Mutating a minibinder against holo-[acyl-carrier-protein] synthase

The target is holo-[acyl-carrier-protein] synthase from Pseudomonadota.

Target sequence: MIYAIGHDIVENRRIEHMLSRYGNRSLSRILTPLELELLEKRSDKIKFVAKRFAAKEAFAKACGTGLREPVLLSNISILNDELGKPFFKLAKILDEWLLTRGILRCHLSLSDERSLSSAIVIFES

Starting binder sequence: SEYARIARAQFKALRRRFGDRLSLEFDDKGRPVALKVDGREVVARGFSEEDLEILKEALEELSQ

The two are predicted to dock like this:
């Protein structure tokens, strides 16, 4: 059974503007330490960050809560499996919170174009 | 447009996930107003009216 679906599209230039105004330290407002490690290996850092921001926004939309405790950017990591497929790795508090809501599986799809990055998040029970 | 391309790409992924189980609800004027899975409306957030129109087109294109 599908519990909820969230969708978000982000302009890549929002990330560019954030970096221009606040510097690289602003990346930790969006990315977890695990994601910052992954970022080091990316040639297109803007799209990497924009896709993850869109994914976390779509996650919050699927929750119906917005970005508020325990649905925080710091509690959500997007990693890749051995085939390159993106998936969520969540802090324990957020995993447990989803279970109390009957959410058993989270699916993620990412896409990008020249100026836009997009995510769809699907919660199943 | 670029928006339509990225939205269509994402909605095709949604279609591949659910196949024929994914559908839309329409109003009296034939405009898409809600997303459905297995004939039931799902809570779907972040889908504008334009997004639902693009999804309608994506479903029609792939229904062969």
């Amino acid at each position: 059974m599908i519990y909820a679906i969230g969708h978000d599209i982000v302009e890549n230039r929002r990330i560019e503007h954030m970096l221009s105004r606040y510097g690289n330290r602003s990346l930790s407002r969006i990315l977890t330490p695990l994601e910052l490690e992954l970022l080091e290996k990316r040639s297109d850092k803007i799209k990497f960050v924009a896709k993850r921001f869109a994914a976390k926004e779509a996650f919050a939309k699927a929750c119906g809560t917005g970005l508020r405790e325990p649905v925080l950017l710091s509690n959500i990591s997007i990693l890749n499996d051995e085939l390159g497929k993106p998936f969520f790795k969540l802090a324990k508090i957020l995993d447990e919170w989803l279970l109390t809501r009957g959410i058993l599986r989270c699916h993620l799809s990412l896409s990008d174009e020249r100026s836009l990055s997009s995510a769809i998040v699907i919660f199943e029970s | 447009s670029e928006y339509a391309r990225i939205a269509r790409a994402q909605f095709k992924a949604l279609r591949r996930r659910f196949g024929d189980r994914l559908s839309l609800e329409f109003d009296d004027k034939g405009r898409p107003v809600a997303l459905k899975v297995d004939g039931r409306e799902v809570v779907a957030r972040g889908f504008s009216e334009e997004d639902l129109e693009i999804l309608k087109e994506a479903l029609e294109e792939l229904s062969q």

All structures and binding outcomes described here are computed predictions, not measurements.

The first candidate is L35I + V43K. In the starting binder, L35 on strand 2 only grazes target I5, while V43 on strand 3 rests against target A4 and pairs its backbone with I5. The calculation favors the combination, and it becomes the parent, the design on which further mutations are made. K43 keeps valine's contacts, I35 has no lasting contact with the target, and binder V42 now reaches target I5. Neither mutation can be credited alone.

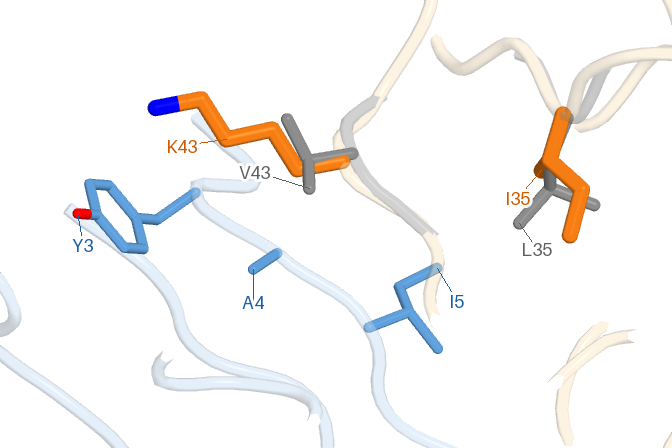
L35I + V43K, with old side chains in gray, new ones in orange, and target Y3, A4 and I5 in blue. These views use one predicted model apiece and draw its polar contacts as dashes; the description keeps to bonds found in a majority of the models.

G46->H changes a loop glycine whose backbone hydrogen-bonds to target H7. It is predicted to diminish binding sharply. The histidine leans on target K61, the bond to H7 disappears, and binder R45 loses its backbone pairing with target I5 and H7. Glycine's small size and flexibility probably let the neighboring strand lie against the target.

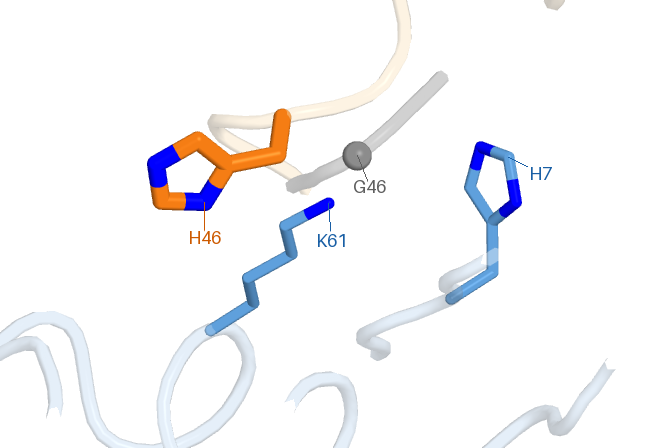
G46->H beside target H7 and K61.

R17->I + V42->H alters two sites. R17, on binder helix 1, touches target I122, hydrogen-bonds to H107 and forms a salt bridge with E124, while the binder's loop residue V42 touches target I2 and I5. This candidate is expected to be a much weaker binder. I17 still meets H107 and I122 but makes neither polar link, and H42 bonds to the backbone of I2 while leaving I5. Binder F11 and L14 lose contacts too. Either mutation, or both, could be responsible.

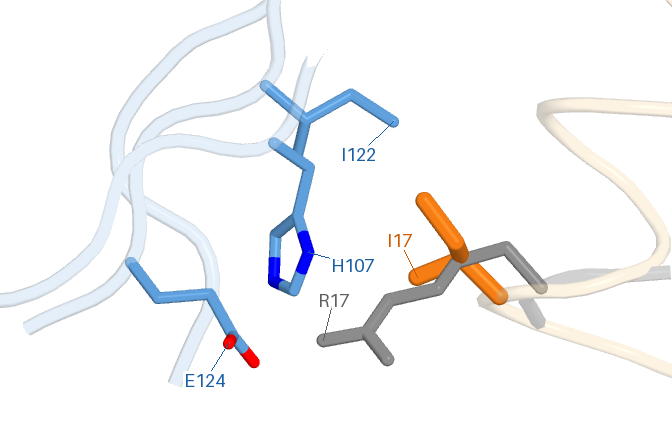
R17->I with target H107, I122 and E124.

R45->Y replaces a strand 3 residue that pairs with target I5 and H7, lies against K61 and G64, and hydrogen-bonds to the backbone of K61 and A62. Predicted binding is about the same, so the parent stays. Tyrosine keeps the strand pairing and the contact with K61, suggesting that the backbone matters more here than arginine's extra bonds.

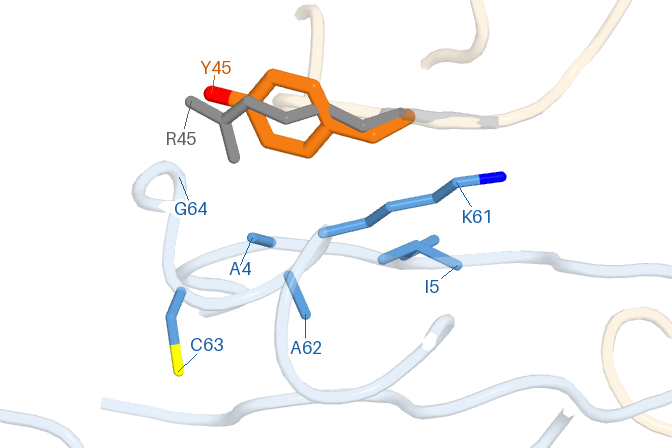
R45->Y among target A4, I5 and K61 through G64.

A44->L enlarges a strand 3 residue that just brushes target I5. The calculation disfavors it. Leucine makes fuller contact with I5, and binder K43 gains a backbone bond to target Y3, but binder R17 loses its salt bridge to target E124. The added bulk may shift the binder, tightening one area at another's expense.

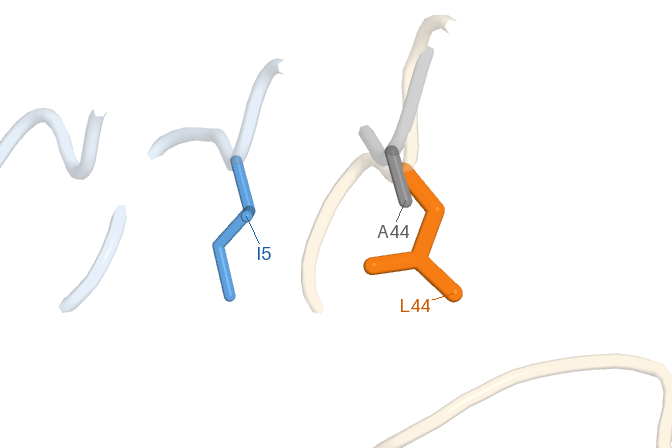
A44->L next to target I5.

V42->M lengthens the loop side chain that sits against target I2 and I5. A weaker binder is expected. Methionine touches target Y3 and I5 instead, and binder F18 and V37 also lose touch with I2. Compact valine may simply fit this corner better, which would be consistent with the earlier candidate containing H42.

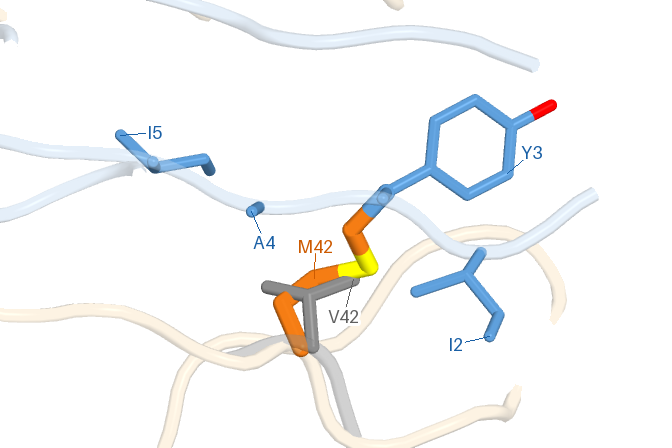
V42->M alongside target I2, Y3, A4 and I5.

F47->S swaps a loop phenylalanine, whose ring lies against target I5 and H7, for a small polar residue. The mutation is strongly disfavored by the calculation, which can no longer place the binder reliably. There are no new contacts to trust, but the ring seems likely to be a hydrophobic anchor.

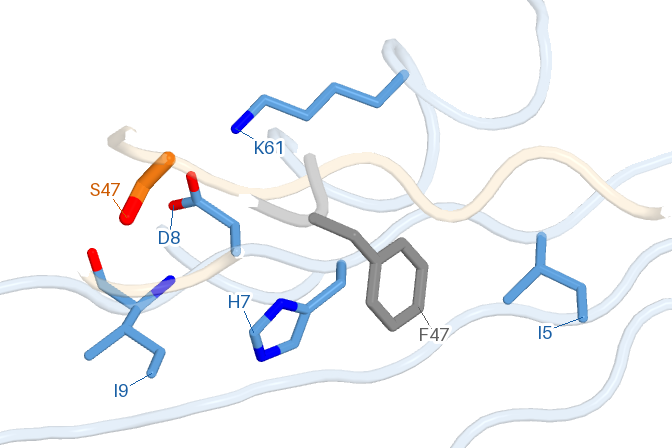
F47->S laid onto the parent's pose, with target I5, H7, D8, I9 and K61.

E2->Q removes a negative charge from the start of helix 1. Binder E2 sits close to the similarly charged target E113, touches S115 and L116, and hydrogen-bonds to the backbone from R114 to L116. The calculation has no real preference, and E2 stays. Glutamine keeps the bonds to R114 and S115 but gives up the other contacts, and binder Q10 loses its bond to target S111. These losses may cancel any relief from charge repulsion.

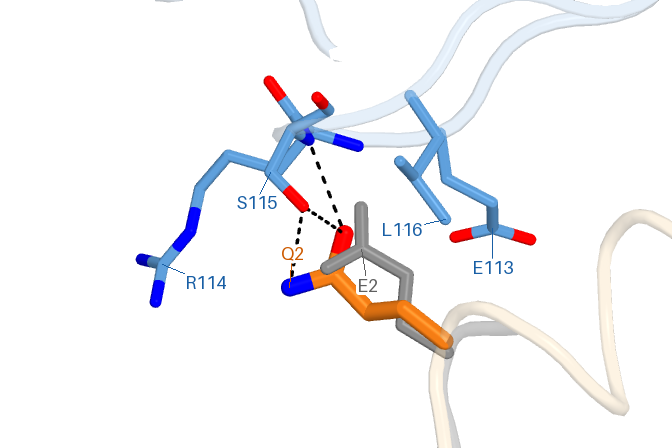
E2->Q with target E113, R114, S115 and L116.

F47->T puts a small, branched side chain in place of the ring that contacts target I5 and H7. It is predicted to diminish binding greatly. As with serine, no dependable binding arrangement emerges, so threonine's extra methyl group is apparently no substitute for a broad aromatic surface.

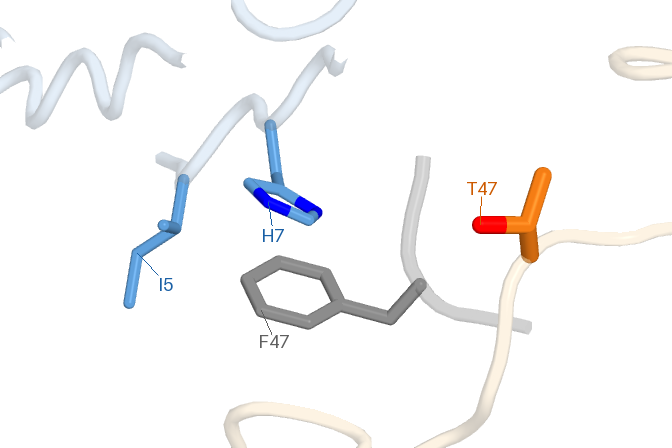
F47->T superimposed on the parent's pose, with target I5 and H7.

I6->Y changes a helix 1 residue nestled among target S111 to E113 and L116 to S118. The result is expected to be a far weaker binder. Tyrosine adds hydrogen bonds to S118 and the backbone of S111 and D112, yet binder E2 loses part of its hold on target S115 and L116. The ring is probably too bulky for this spot, and the new bonds do not appear to repay the disturbance.

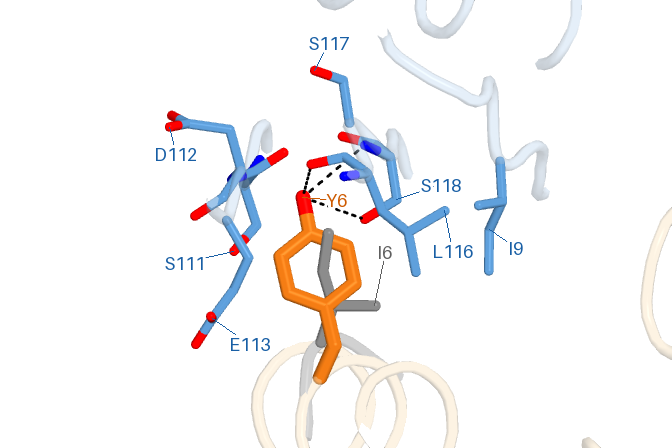
I6->Y surrounded by target I9, S111 to E113 and L116 to S118.

Q10->D places a shorter, charged side chain midway along helix 1. In the parent, Q10 hydrogen-bonds to target S111 and the backbone of S109, and touches S118, A119 and I120. The mutation is predicted to boost binding and joins the parent. Aspartate bonds to target H7, S111 and S118, while binder I6 gains contact with target I9 and binder F47 with target I120. A short carboxylate plausibly suits this cluster because histidine and serine can both donate hydrogen bonds to it.

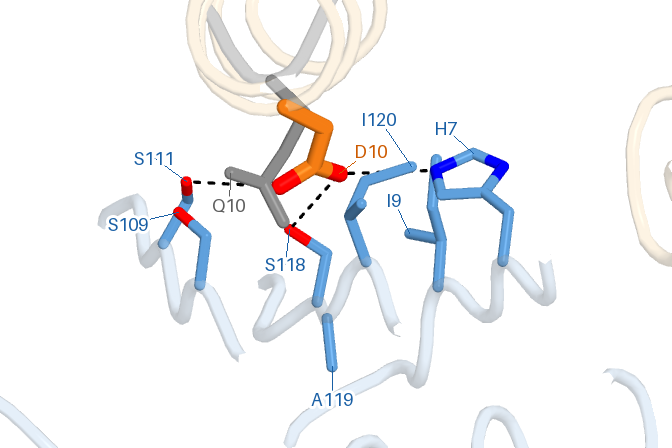
Q10->D with target H7, S109, S111, S118 and I120.

R45->Y is now made in the parent carrying D10, where the arginine still pairs with target I5 and H7 and contacts K61, A62 and G64. Predicted binding hardly moves, and R45 is retained. Tyrosine preserves the pairing and touches K61 and G64, again pointing to the backbone as the main contributor.

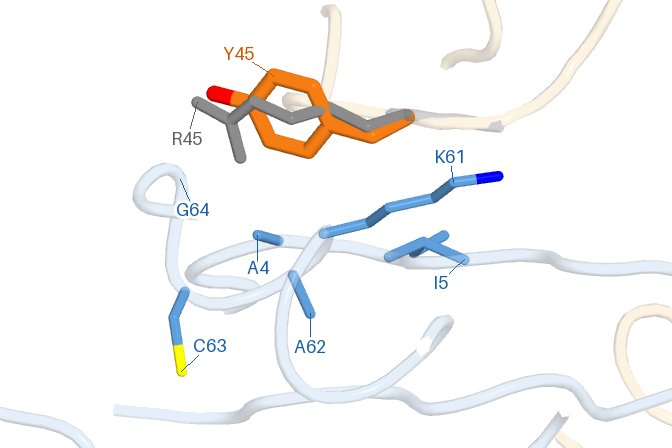
R45->Y near target A4, I5 and K61 through G64.

R17->F replaces the helix 1 arginine, which in this parent touches target I122 and forms the salt bridge with E124. This candidate is favored by the calculation and becomes the new parent. The ring spreads across target H107, I122 and E124. Broad contact seems to be worth more here than the salt bridge. The earlier isoleucine did not reach E124, though its partner mutation clouds that comparison.

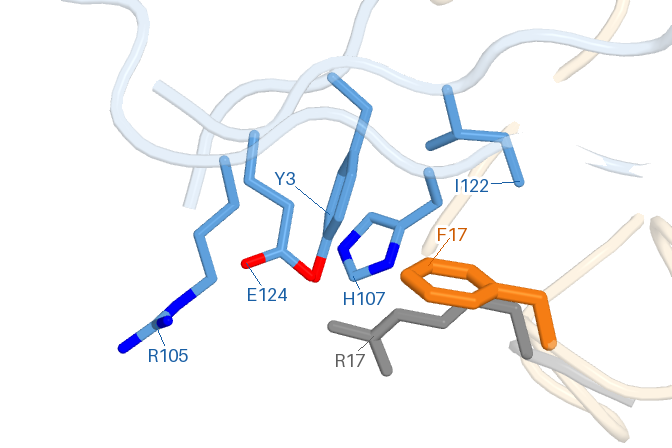
R17->F with target Y3, R105, H107, I122 and E124.

A9->S adds a hydroxyl to a helix 1 residue that skims target S111. Binding is expected to be much the same, and alanine stays. Serine's contact is just as marginal, with no steady hydrogen bond to the target.

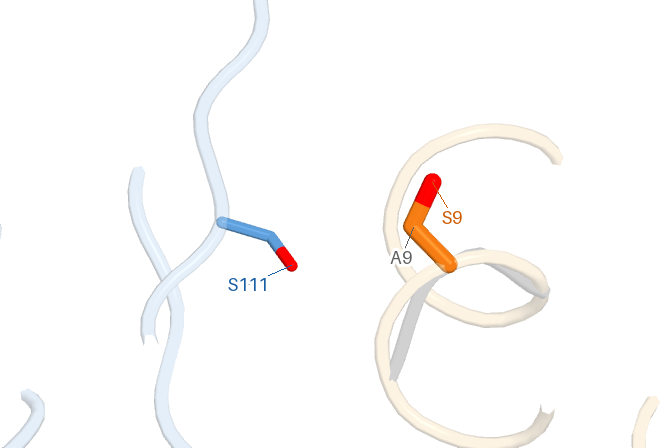
A9->S beside target S111.

R16->A trims a helix 1 arginine that has no persistent contact with the target. The calculation neither favors nor disfavors it, so the parent is unchanged. Alanine makes no steady contact either, as fits a position outside the interface.

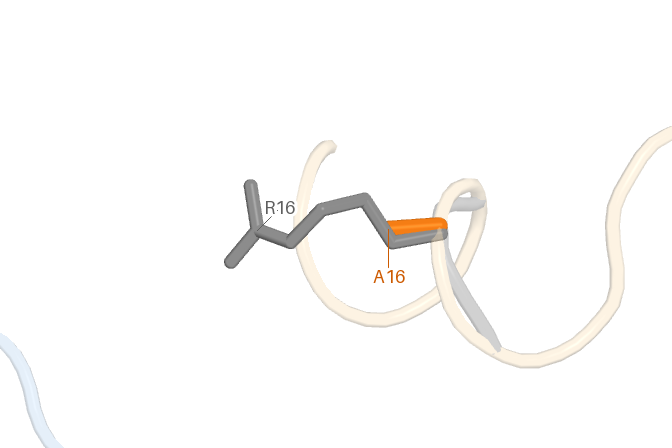
R16->A, with no target residue close enough to be drawn.

D10->I puts a hydrophobic side chain in place of the aspartate bonded to target H7, S111 and S118. It is predicted to diminish binding. Isoleucine fits against S111, S118, A119 and I120, but those hydrogen bonds vanish, and binder F17 loses touch with target E124. Covering this polar patch without bonding to it is the likely cost.

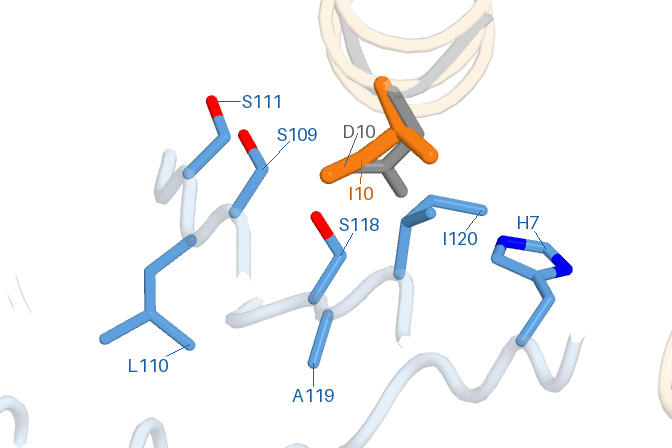
D10->I among target H7, S109 to S111 and S118 to I120.

The best design overall carries L35->I + V43->K + Q10->D + R17->F. It is expected to be a much stronger binder than the starting design, and its interface is predicted with confidence.

Final binder sequence: SEYARIARADFKALRRFFGDRLSLEFDDKGRPVAIKVDGREVKARGFSEEDLEILKEALEELSQ

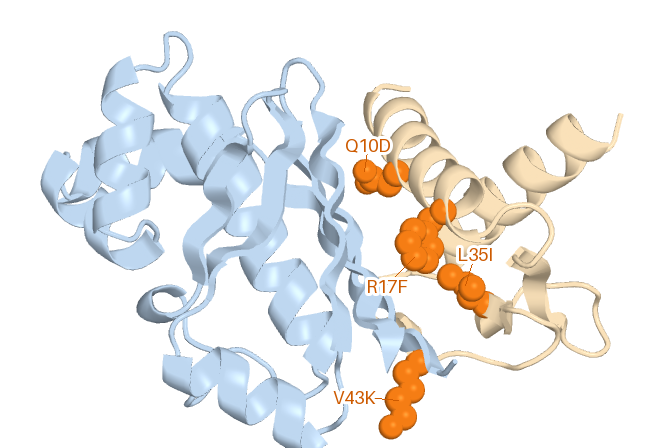
The whole final complex, with the target in pale blue, the binder in pale orange and side chains that differ from the start as orange spheres.

Against this target, the predictions favor a helix laid across the target's strands, with side chains matched to each patch. Binder position 6 suits isoleucine, which fits beside target L116 and S118 where tyrosine seems too large. Position 10 does best with aspartate, bonding to target H7, S111 and S118, and position 17 with an aromatic ring over target H107, I122 and E124. Binder L14 and F18 add hydrophobic contact with target I5 and I122, although neither is tested by mutation.

The predictions also favor keeping binder strand 3 paired with target I5 and H7 through the backbones of positions 43 and 45, followed by glycine at 46 and phenylalanine at 47. Binder positions 2, 9, 16 and 45 tolerate the substitutions tried. The changes to avoid are extra bulk at 6, 42, 44 or 46, a hydrophobic replacement for D10, and a small polar residue in place of F47.